# Mutating a minibinder against gamma-glutamylcyclotransferase

The target is gamma-glutamylcyclotransferase from Euteleosteomorpha.

Target sequence: MKLLVITTSEKPSLWIFGYGSLVWKPDFKYKRSKVGYIEGYSRRFWHGDNFHRGDKDTPGRVVTLVEDHDACTWGVAYEVTDSQMEESLQYLNVREAVLGGYVTKMLEFTPREKCQGSLLALVYIATSDNPIYLGPATPTEIAAQIAICRGNTGHNIEYLLRLAEFMRLYCPEVEDDHLFSIEAAALALVI

Starting binder: DDEALDRLEELVEQFVEAIQDGDEERIEEVKDMLIDLFEELKKEYPDFGQYFDILMQLLEQVGKDPNNEQVLNQFLLFVEVTLRMIRKELAQ

Predicted complex (target, then binder):
């Protein structure tokens, strides 16, 4: 196969934006990463997980994105090169997304260090049509679910605490009332 | 051996040529033909539907600023990877 590629001195790459477990556990190979944000979306513990962080009878709570014009979502963009791309896209479950319940978007990502410039990143978003979507609930209700669920990867509260740790370490000036209200409520239940 | 995949490669070459020529009317014409072809390919290869959705999003971004070489190269790379994955599956 022969395609024309207009290049300068560097080969093109794909950027993938993580906002949930990818911020601490990108299980695909990548060249480099950048901390930053996307605009127009809020992170919400409205999606379910019946394998890693819960089971079929008691699904765990994990994050998705919802449209929110005035919001930003902080996370990590990962650069994958041509040789890494097929594997990373297969890891991101692209065939399952075709069956419904996910959308993919190319969104502008703004690095925390703005001298690096904005870039387009691929984002996977579970929608309300996904069979394991749990939907809105109060921070107290979400925390109660998180406090009791575990799956094959571990306890649902580990997921919550790791995401909160990312925000404290890499995004300390960023407010996320949803995340930290859930964390506080969940810790009150297990301590 | 899929004629639609070969046509995709031809249209992408025409798209790049139109950009290099600075022919704004031709760029828009070929972009519209590529959108139509991506919609056709989604029907023919439904397991790859999300790849064609991404390609159409990248194509619209190129159309907004054809002089942005970084976005054009992201589009071209994603075309190449998508074709490679489809042809690899057809060979099995």
């Amino acid at each position: 196969m022969k395609l024309l590629v207009i290049t300068t001195s560097e080969k093109p790459s794909l950027w993938i934006f993580g906002y949930g477990s990818l911020v601490w556990k990108p299980d695909f190979k990548y060249k480099r990463s950048k901390v930053g944000y996307i605009e127009g979306y809020s992170r919400r513990f409205w999606h379910g997980d019946n394998f890693h962080r819960g089971d079929k009878d008691t699904p765990g709570r994990v994050v998705t994105l919802v449209e929110d014009h005035d919001a930003c979502t902080w996370g990590v963009a990962y650069e994958v090169t041509d040789s890494q791309m097929e594997e990373s896209l297969q890891y991101l479950n692209v065939r399952e997304a075709v069956l419904g319940g996910y959308v993919t978007k190319m969104l502008e990502f703004t690095p925390r260090e703005k001298c690096q410039g904005s870039l387009l990143a691929l984002v996977y978003i579970a929608t309300s049509d996904n069979p394991i979507y749990l939907g809105p609930a109060t921070p107290t209700e979400i925390a109660a679910q998180i406090a009791i669920c575990r799956g094959n990867t571990g306890h649902n509260i580990e997921y919550l605490l790791r995401l909160a740790e990312f925000m404290r370490l890499y995004c300390p000036e960023v407010e996320d009332d949803h995340l930290f209200s859930i964390e506080a409520a969940a810790l009150a239940l297990v301590i | 051996d899929d004629e639609a995949l070969d046509r995709l490669e031809e249209l992408v070459e025409q798209f790049v040529e139109a950009i290099q020529d600075g022919d704004e009317e031709r760029i828009e014409e070929v972009k519209d033909m590529l959108i139509d072809l991506f919609e056709e390919l989604k029907k023919e290869y439904p397991d790859f539907g999300q790849y064609f959705d991404i390609l159409m999003q990248l194509l619209e971004q190129v159309g907004k600023d054809p002089n942005n070489e970084q976005v054009l190269n992201q589009f071209l790379l994603f075309v190449e990877v998508t074709l490679r994955m489809i042809r690899k599956e057809l060979a099995q």

Every structure and effect described here is a computational prediction, not a measurement.

## 1. Q50M and F78W

Binder Q50, in helix 3, only grazes target N93, V94, T104 and Y124, while F78, in helix 4, rests on target L14 and L89. With Q50M and F78W, the predicted affinity falls.

M50 packs against target Y102, T104 and Y124, and W78 adds L122, but binder Q57 loses its packing on M106 and binder L77 leaves D82. The new side chains may displace their neighbours. The starting design remains the baseline.

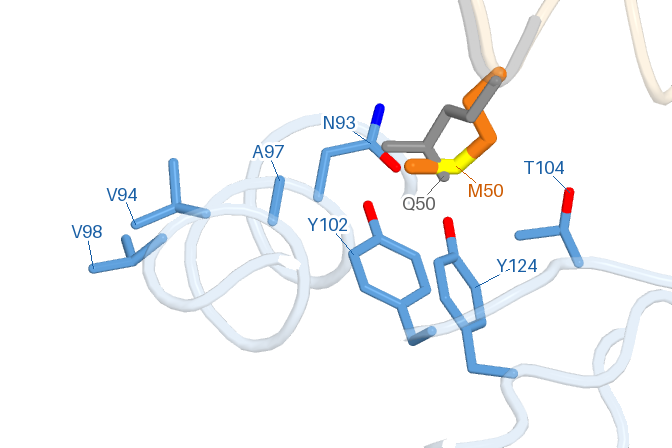
Q50M near target Y102, T104 and Y124, with the old side chain gray, the new one orange and target residues blue. Here and below, any dashes link polar atoms that lie close in one sampled model; some don't hold up in repeat predictions, and the text doesn't count them.

## 2. L76V and F78M

Both mutations lie in helix 4, where L76 skims target L3, L4 and V5, and F78 meets L14 and L89. Relative to the baseline, the pair makes the predicted interaction stronger.

V76 settles on target L4, and M78 keeps only L89. Smaller hydrophobic side chains may let the helix sit more comfortably, though neither mutation is tested alone. Both enter the baseline.

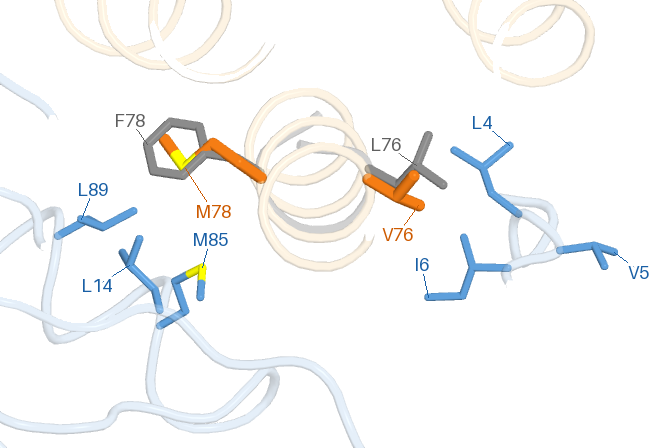
F78M and L76V with target L4, V5, L14 and L89.

## 3. D21N and N67G

Neither D21 in helix 1 nor N67 in a loop has a steady target contact. The design carrying D21N and N67G is predicted to bind about as tightly as the baseline.

The replacements also stay clear of the target, which probably explains the result, although binder N73 picks up target V5 and binder V76 picks up L3. Neither mutation is kept.

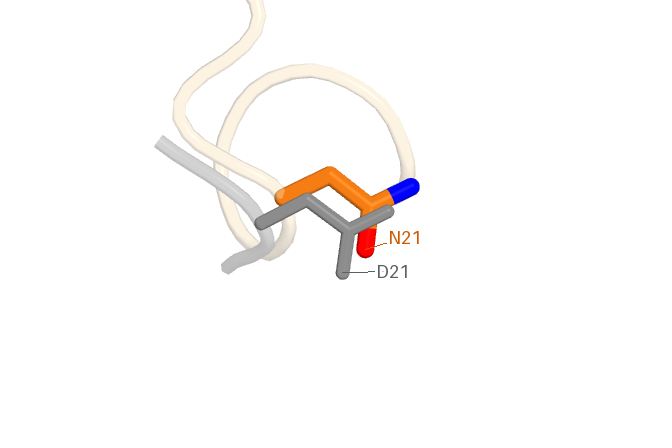
D21N, with no target residue close enough to draw.

## 4. N73D and R84L

In helix 4, N73 lies against target P12 and R84 forms a salt bridge with target D82. Next to the baseline, the N73D/R84L variant is predicted to bind far worse.

The binder can no longer be placed with confidence, so its contacts are unknown. Leucine cannot form the salt bridge, and aspartate adds a charge beside a nonpolar proline. Either could be costly, and both are discarded.

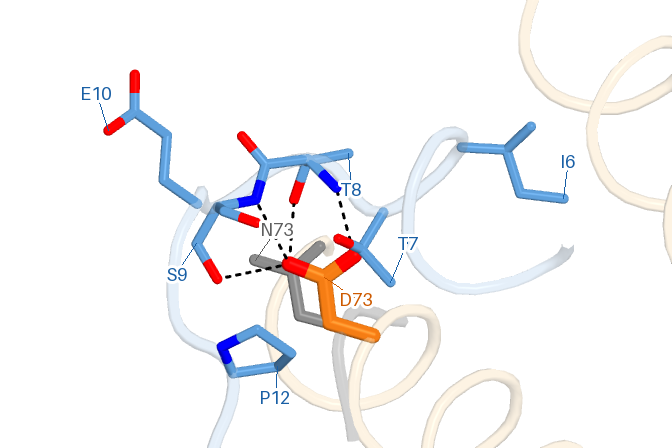
N73D beside target I6, E10 and P12.

## 5. Q50N and Q74I

In this baseline, Q50 lightly brushes the target around T104, and Q74 in helix 4 brushes S13, L14, W15 and L120. With Q50N and Q74I, the predicted affinity drops sharply.

N50 hydrogen-bonds to target T104 and I74 packs on L120. Binder Y51 trades a hydrogen bond with N93 for one to the L89 backbone, and binder M78 reaches L14. These contacts do not explain the drop, but isoleucine cannot bond to the S13 backbone as Q74 did in the starting design. The baseline stands.

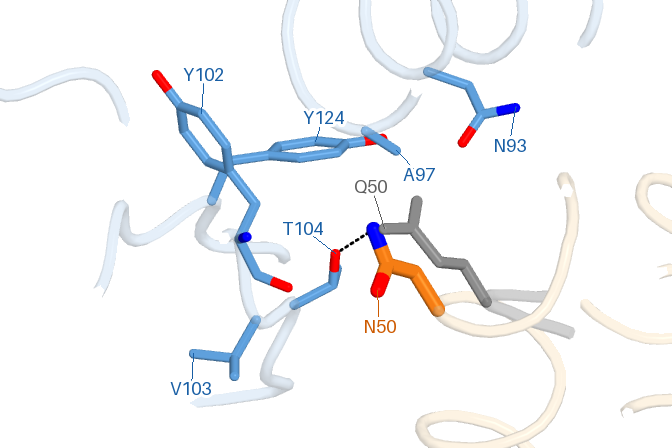
Q50N among target N93, Y102, T104 and Y124.

## 6. E9T and Q61M

E9 in helix 1 touches target M1, and Q61 in helix 3 touches target L120. Relative to the baseline, E9T with Q61M makes the predicted interaction neither clearly stronger nor weaker.

T9 stays on M1, and M61 spans M106 and L120. The extra hydrophobic packing may be offset by binder Y51 losing its hydrogen bond to target N93. Neither mutation is carried forward.

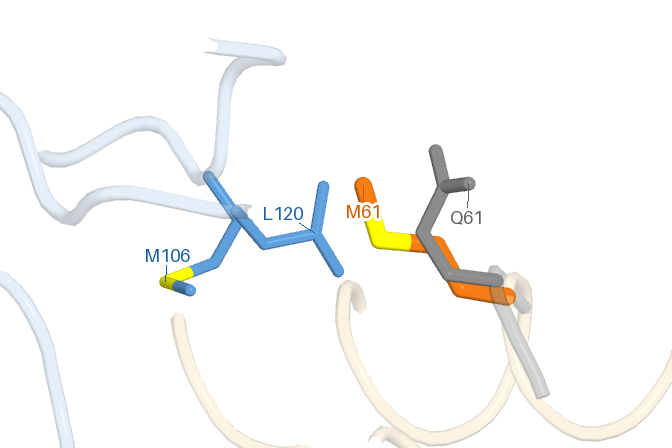
Q61M against target M106 and L120.

## 7. E13N and Q61Y

E13 in helix 1 hardly reaches target L4, while Q61 rests on L120. The design with E13N and Q61Y is predicted to be a tighter binder than the baseline.

N13 packs on target L3 and L4 and hydrogen-bonds to the L4 backbone. Y61 covers M106 and L120 and bonds to the M106 backbone. Each combines packing with a polar anchor, which plausibly outweighs the lost bond between binder Y51 and target N93. Both join the baseline.

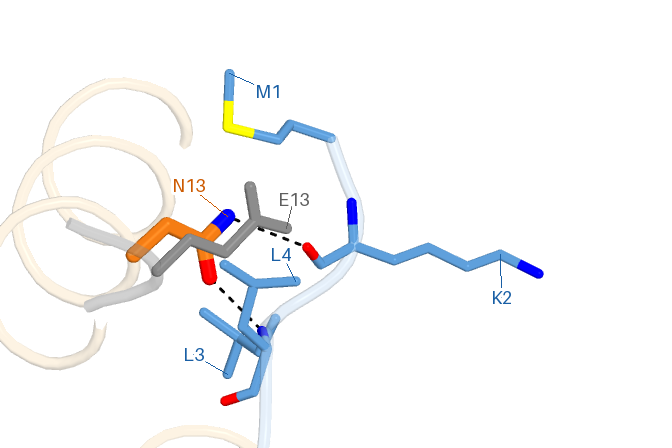
E13N alongside target M1, K2, L3 and L4.

## 8. Q50D and Y61M

Q50 now packs on target T104, while Y61 holds M106 and L120 and bonds to the M106 backbone. Next to the baseline, the Q50D/Y61M variant binds worse in the prediction.

D50 and M61 preserve the packing, and binder V16 gains target I6. Methionine has no hydroxyl, however, and the vanished backbone hydrogen bond is a likely cost. The baseline is unchanged.

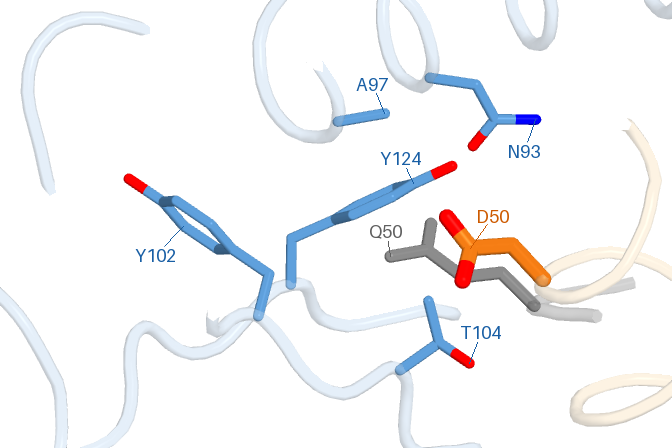
Q50D near target N93, Y102 and T104.

## 9. Q50D and L72I

Q50 starts on target T104, and L72 in helix 4 on target I6. With Q50D and L72I, the predicted affinity stays about where it was.

D50 keeps T104 and adds packing and a hydrogen bond with Y102, I72 stays on I6, and binder Y51 regains its bond to N93. Since aspartate appears tolerated here, Y61M is the likelier cause of the loss in design 8. Neither mutation is adopted.

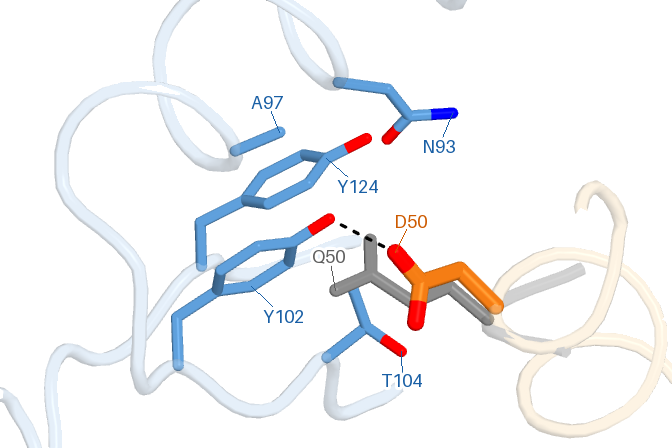
Q50D with target Y102, T104 and Y124.

## 10. E9M and E80A

E9 and the helix 4 residue E80 both touch target L3, and E80 also sits near the like-charged target D82. Relative to the baseline, E9M with E80A leaves the predicted interaction about as strong.

M9 shifts to target M1, and A80 has no steady contact. Relief from charge repulsion may balance the lost packing. The baseline keeps both glutamates.

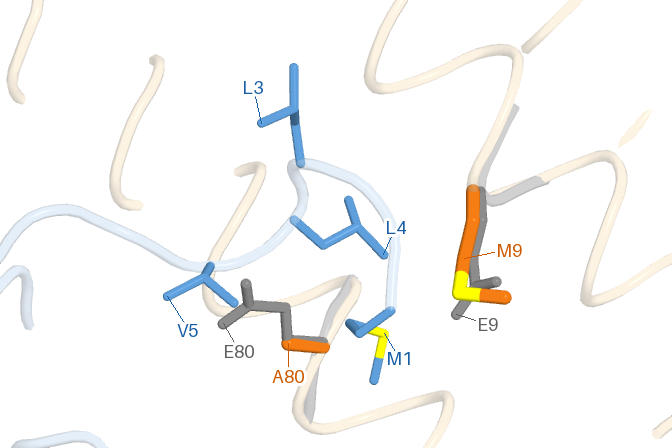
E9M and E80A near target M1, L3, L4 and V5.

## 11. D21N and E80A

D21 has no lasting target contact, while E80 lies on target L3, close to D82. The D21N/E80A design is expected to bind about as tightly as the baseline.

N21 remains unengaged and A80 just grazes L3. As D21N also appeared harmless earlier, removing the side chain's charge and bulk at position 80 seems to have little net effect. Neither change is retained.

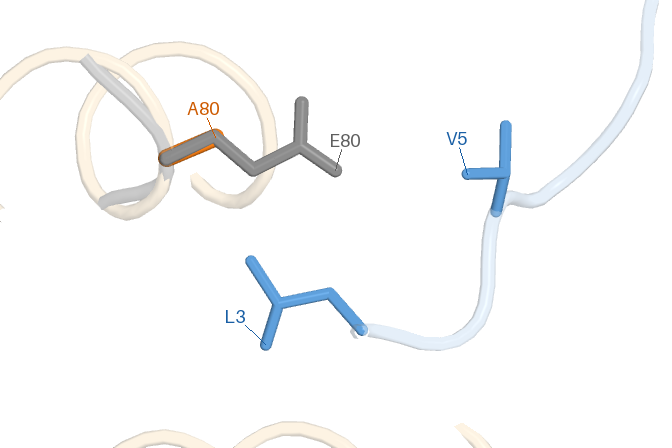
E80A beside target L3 and V5.

## 12. E9M and Q20K

In helix 1, E9 packs on target L3 and Q20 skims V5 and I6. Next to the baseline, the E9M/Q20K variant is predicted to bind about equally well.

M9 spreads over target M1, K2 and L3, while K20 stays peripheral. The end of the target chain may be too mobile to reward extra packing. The baseline stays.

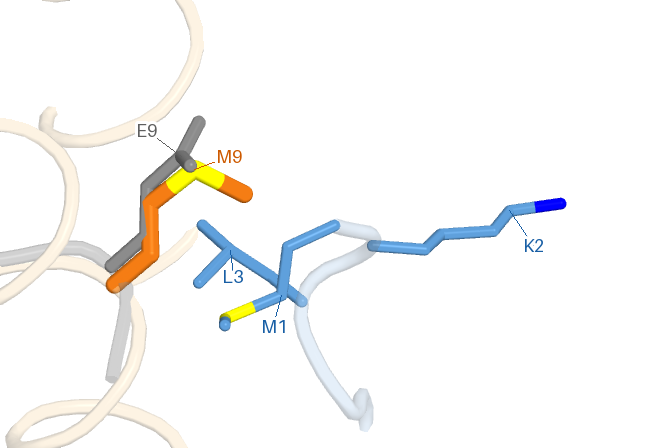
E9M against target M1, K2 and L3.

## 13. Q57I and L77N

Q57 in helix 3 hydrogen-bonds to the backbone of target T104 and M106 and packs on K105 and M106. L77 in helix 4 nestles among target P12, S13, D82 and M85. With Q57I and L77N, the predicted affinity falls steeply.

No reliable bound structure emerges. Isoleucine cannot make glutamine's hydrogen bonds, and asparagine is a poor substitute for a well-packed leucine, so either could be responsible. Both are dropped.

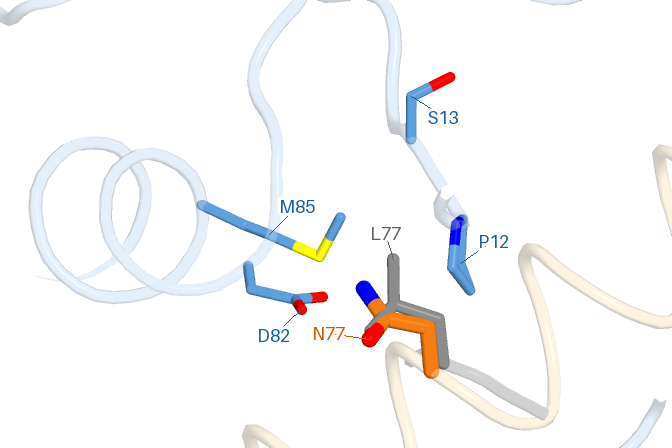
L77N among target P12, S13, D82 and M85.

## 14. D1S and A4D

D1 in the binder's opening loop and A4 in helix 1 make no steady target contact. Relative to the baseline, D1S with A4D leaves the predicted interaction essentially unchanged.

S1 and D4 are equally uninvolved, so the pair probably just moves a negative charge outside the interface. Neither is kept.

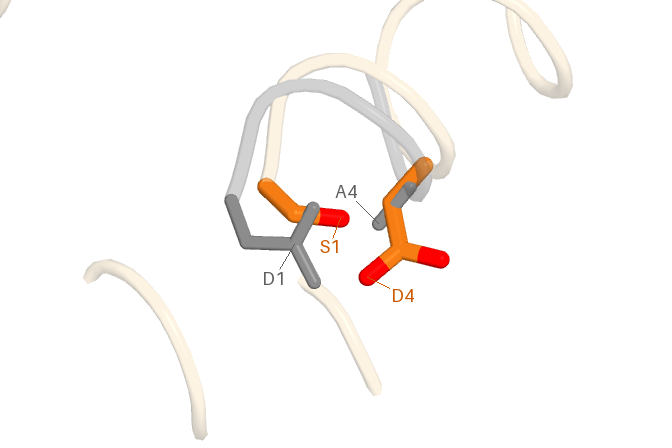
D1S and A4D, with no target residue near enough to draw.

## 15. E80A and K88R

E80 touches target L3 near D82, and K88 in helix 4 packs on target E86 and forms a salt bridge with it. The design with E80A and K88R is predicted to be about as tight a binder as the baseline.

A80 again scarcely reaches L3. R88 loses the packing but preserves the salt bridge, suggesting that either positive side chain serves. The baseline holds.

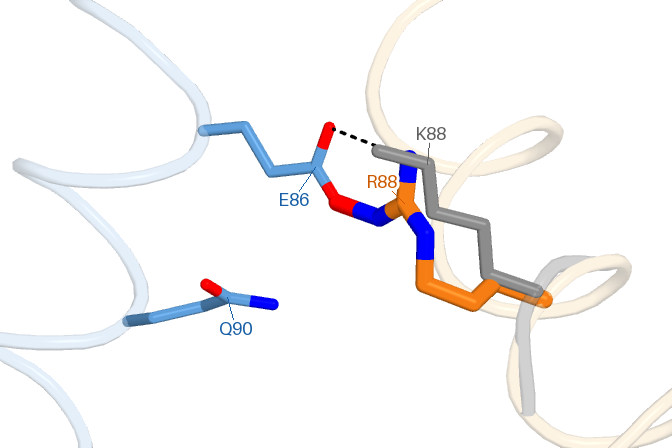
K88R near target E86 and Q90.

## 16. Q74F and E80D

Q74 hydrogen-bonds to the backbone of target S13, and E80 rests on L3. Next to the baseline, the Q74F/E80D variant is predicted to bind much worse.

D80 keeps L3. F74 packs on target S13, L14 and M106 without the hydrogen bond, while binder L77 loses S13 and D82 and binder M78 loses L89. The ring may wedge helix 4 away. Given the earlier tolerance at position 80 and the drop seen with Q74I, position 74 is the likelier cause. Both mutations are discarded.

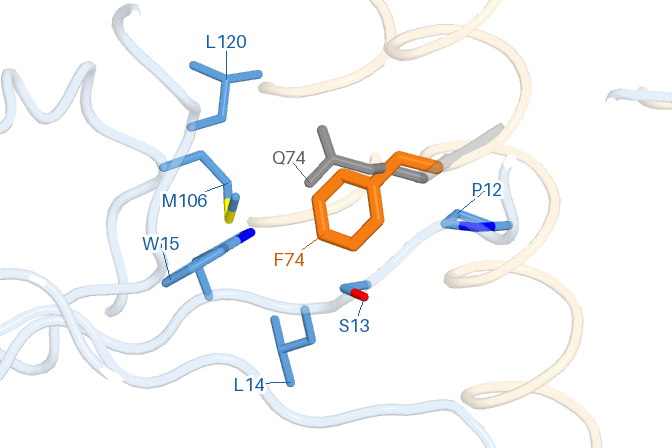
Q74F among target S13, L14, M106 and L120.

## 17. E10Y and Y61T

E10 in helix 1 has no steady target partner, whereas Y61 packs on target M106 and L120 and bonds to the M106 backbone. With E10Y and Y61T, the predicted affinity falls.

Y10 finds no partner either, and T61 retains only L120. Threonine has a hydroxyl but is probably too short to reach M106. The baseline keeps E10 and Y61.

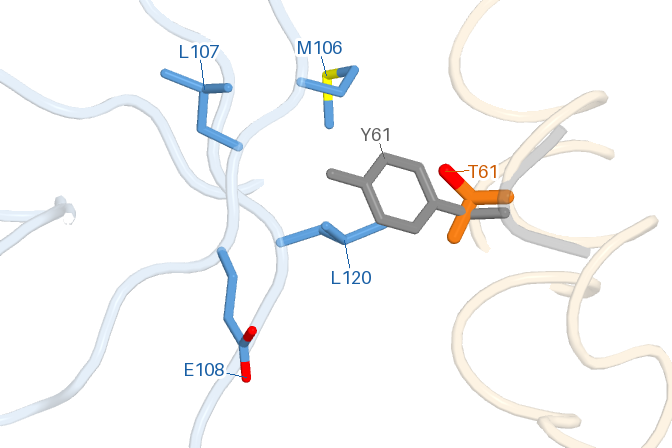
Y61T near target M106 and L120.

## 18. I54N and V76I

I54 in helix 3 packs on target T104, M106 and L122, and V76 touches L3. Relative to the baseline, I54N with V76I weakens the predicted interaction.

N54 gives up that packing for a hydrogen bond to T104, and I76 moves to V5. Binder Y51 regains its bond to target N93, but binder M78 loses L89. Uncovering a largely hydrophobic strand surface is a plausible cost, although V76I may contribute. Neither is adopted.

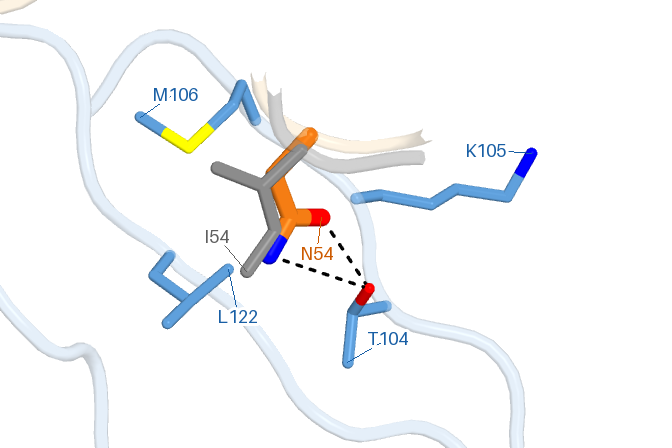
I54N facing target T104, M106 and L122.

## What the predictions favor

Design 7 is the best overall, carrying E13N, Q61Y, L76V and F78M. It is predicted to bind far better than the starting design, with a confidently modelled interface.

Final binder: DDEALDRLEELVNQFVEAIQDGDEERIEEVKDMLIDLFEELKKEYPDFGQYFDILMQLLEYVGKDPNNEQVLNQFVLMVEVTLRMIRKELAQ

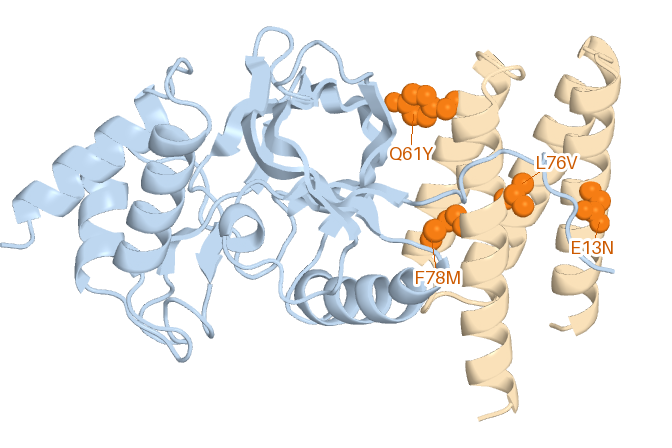
The final complex, with the target pale blue, the binder pale orange and side chains that differ from the start as orange spheres.

Because the mutations come in pairs, preferences at single positions are inferences. On helix 3, the predictions favor a hydrophobic I54 over target T104, M106 and L122, with Q57 and Y61 both packing on the strand and hydrogen-bonding to its backbone.

On helix 4, they favor a polar Q74 for the target S13 backbone, a hydrophobic L77 against P12 and M85, and the moderately sized V76 and M78 against L3 and L89. Neutral N73 bonds to the target I6 backbone, and positive residues at 84 and 88 complement target D82 and E86. On helix 1, N13 supplies an amide for the target L4 backbone.

Binder positions 1, 4, 9, 20, 21 and 67 tolerate the changes tried, as does alanine at 80. The predictions argue against hydrophobic replacements at 57, 74 or 84, polar ones at 54 or 77, and giving up the tyrosine at 61. Added packing does not appear to make up for losing these backbone hydrogen bonds.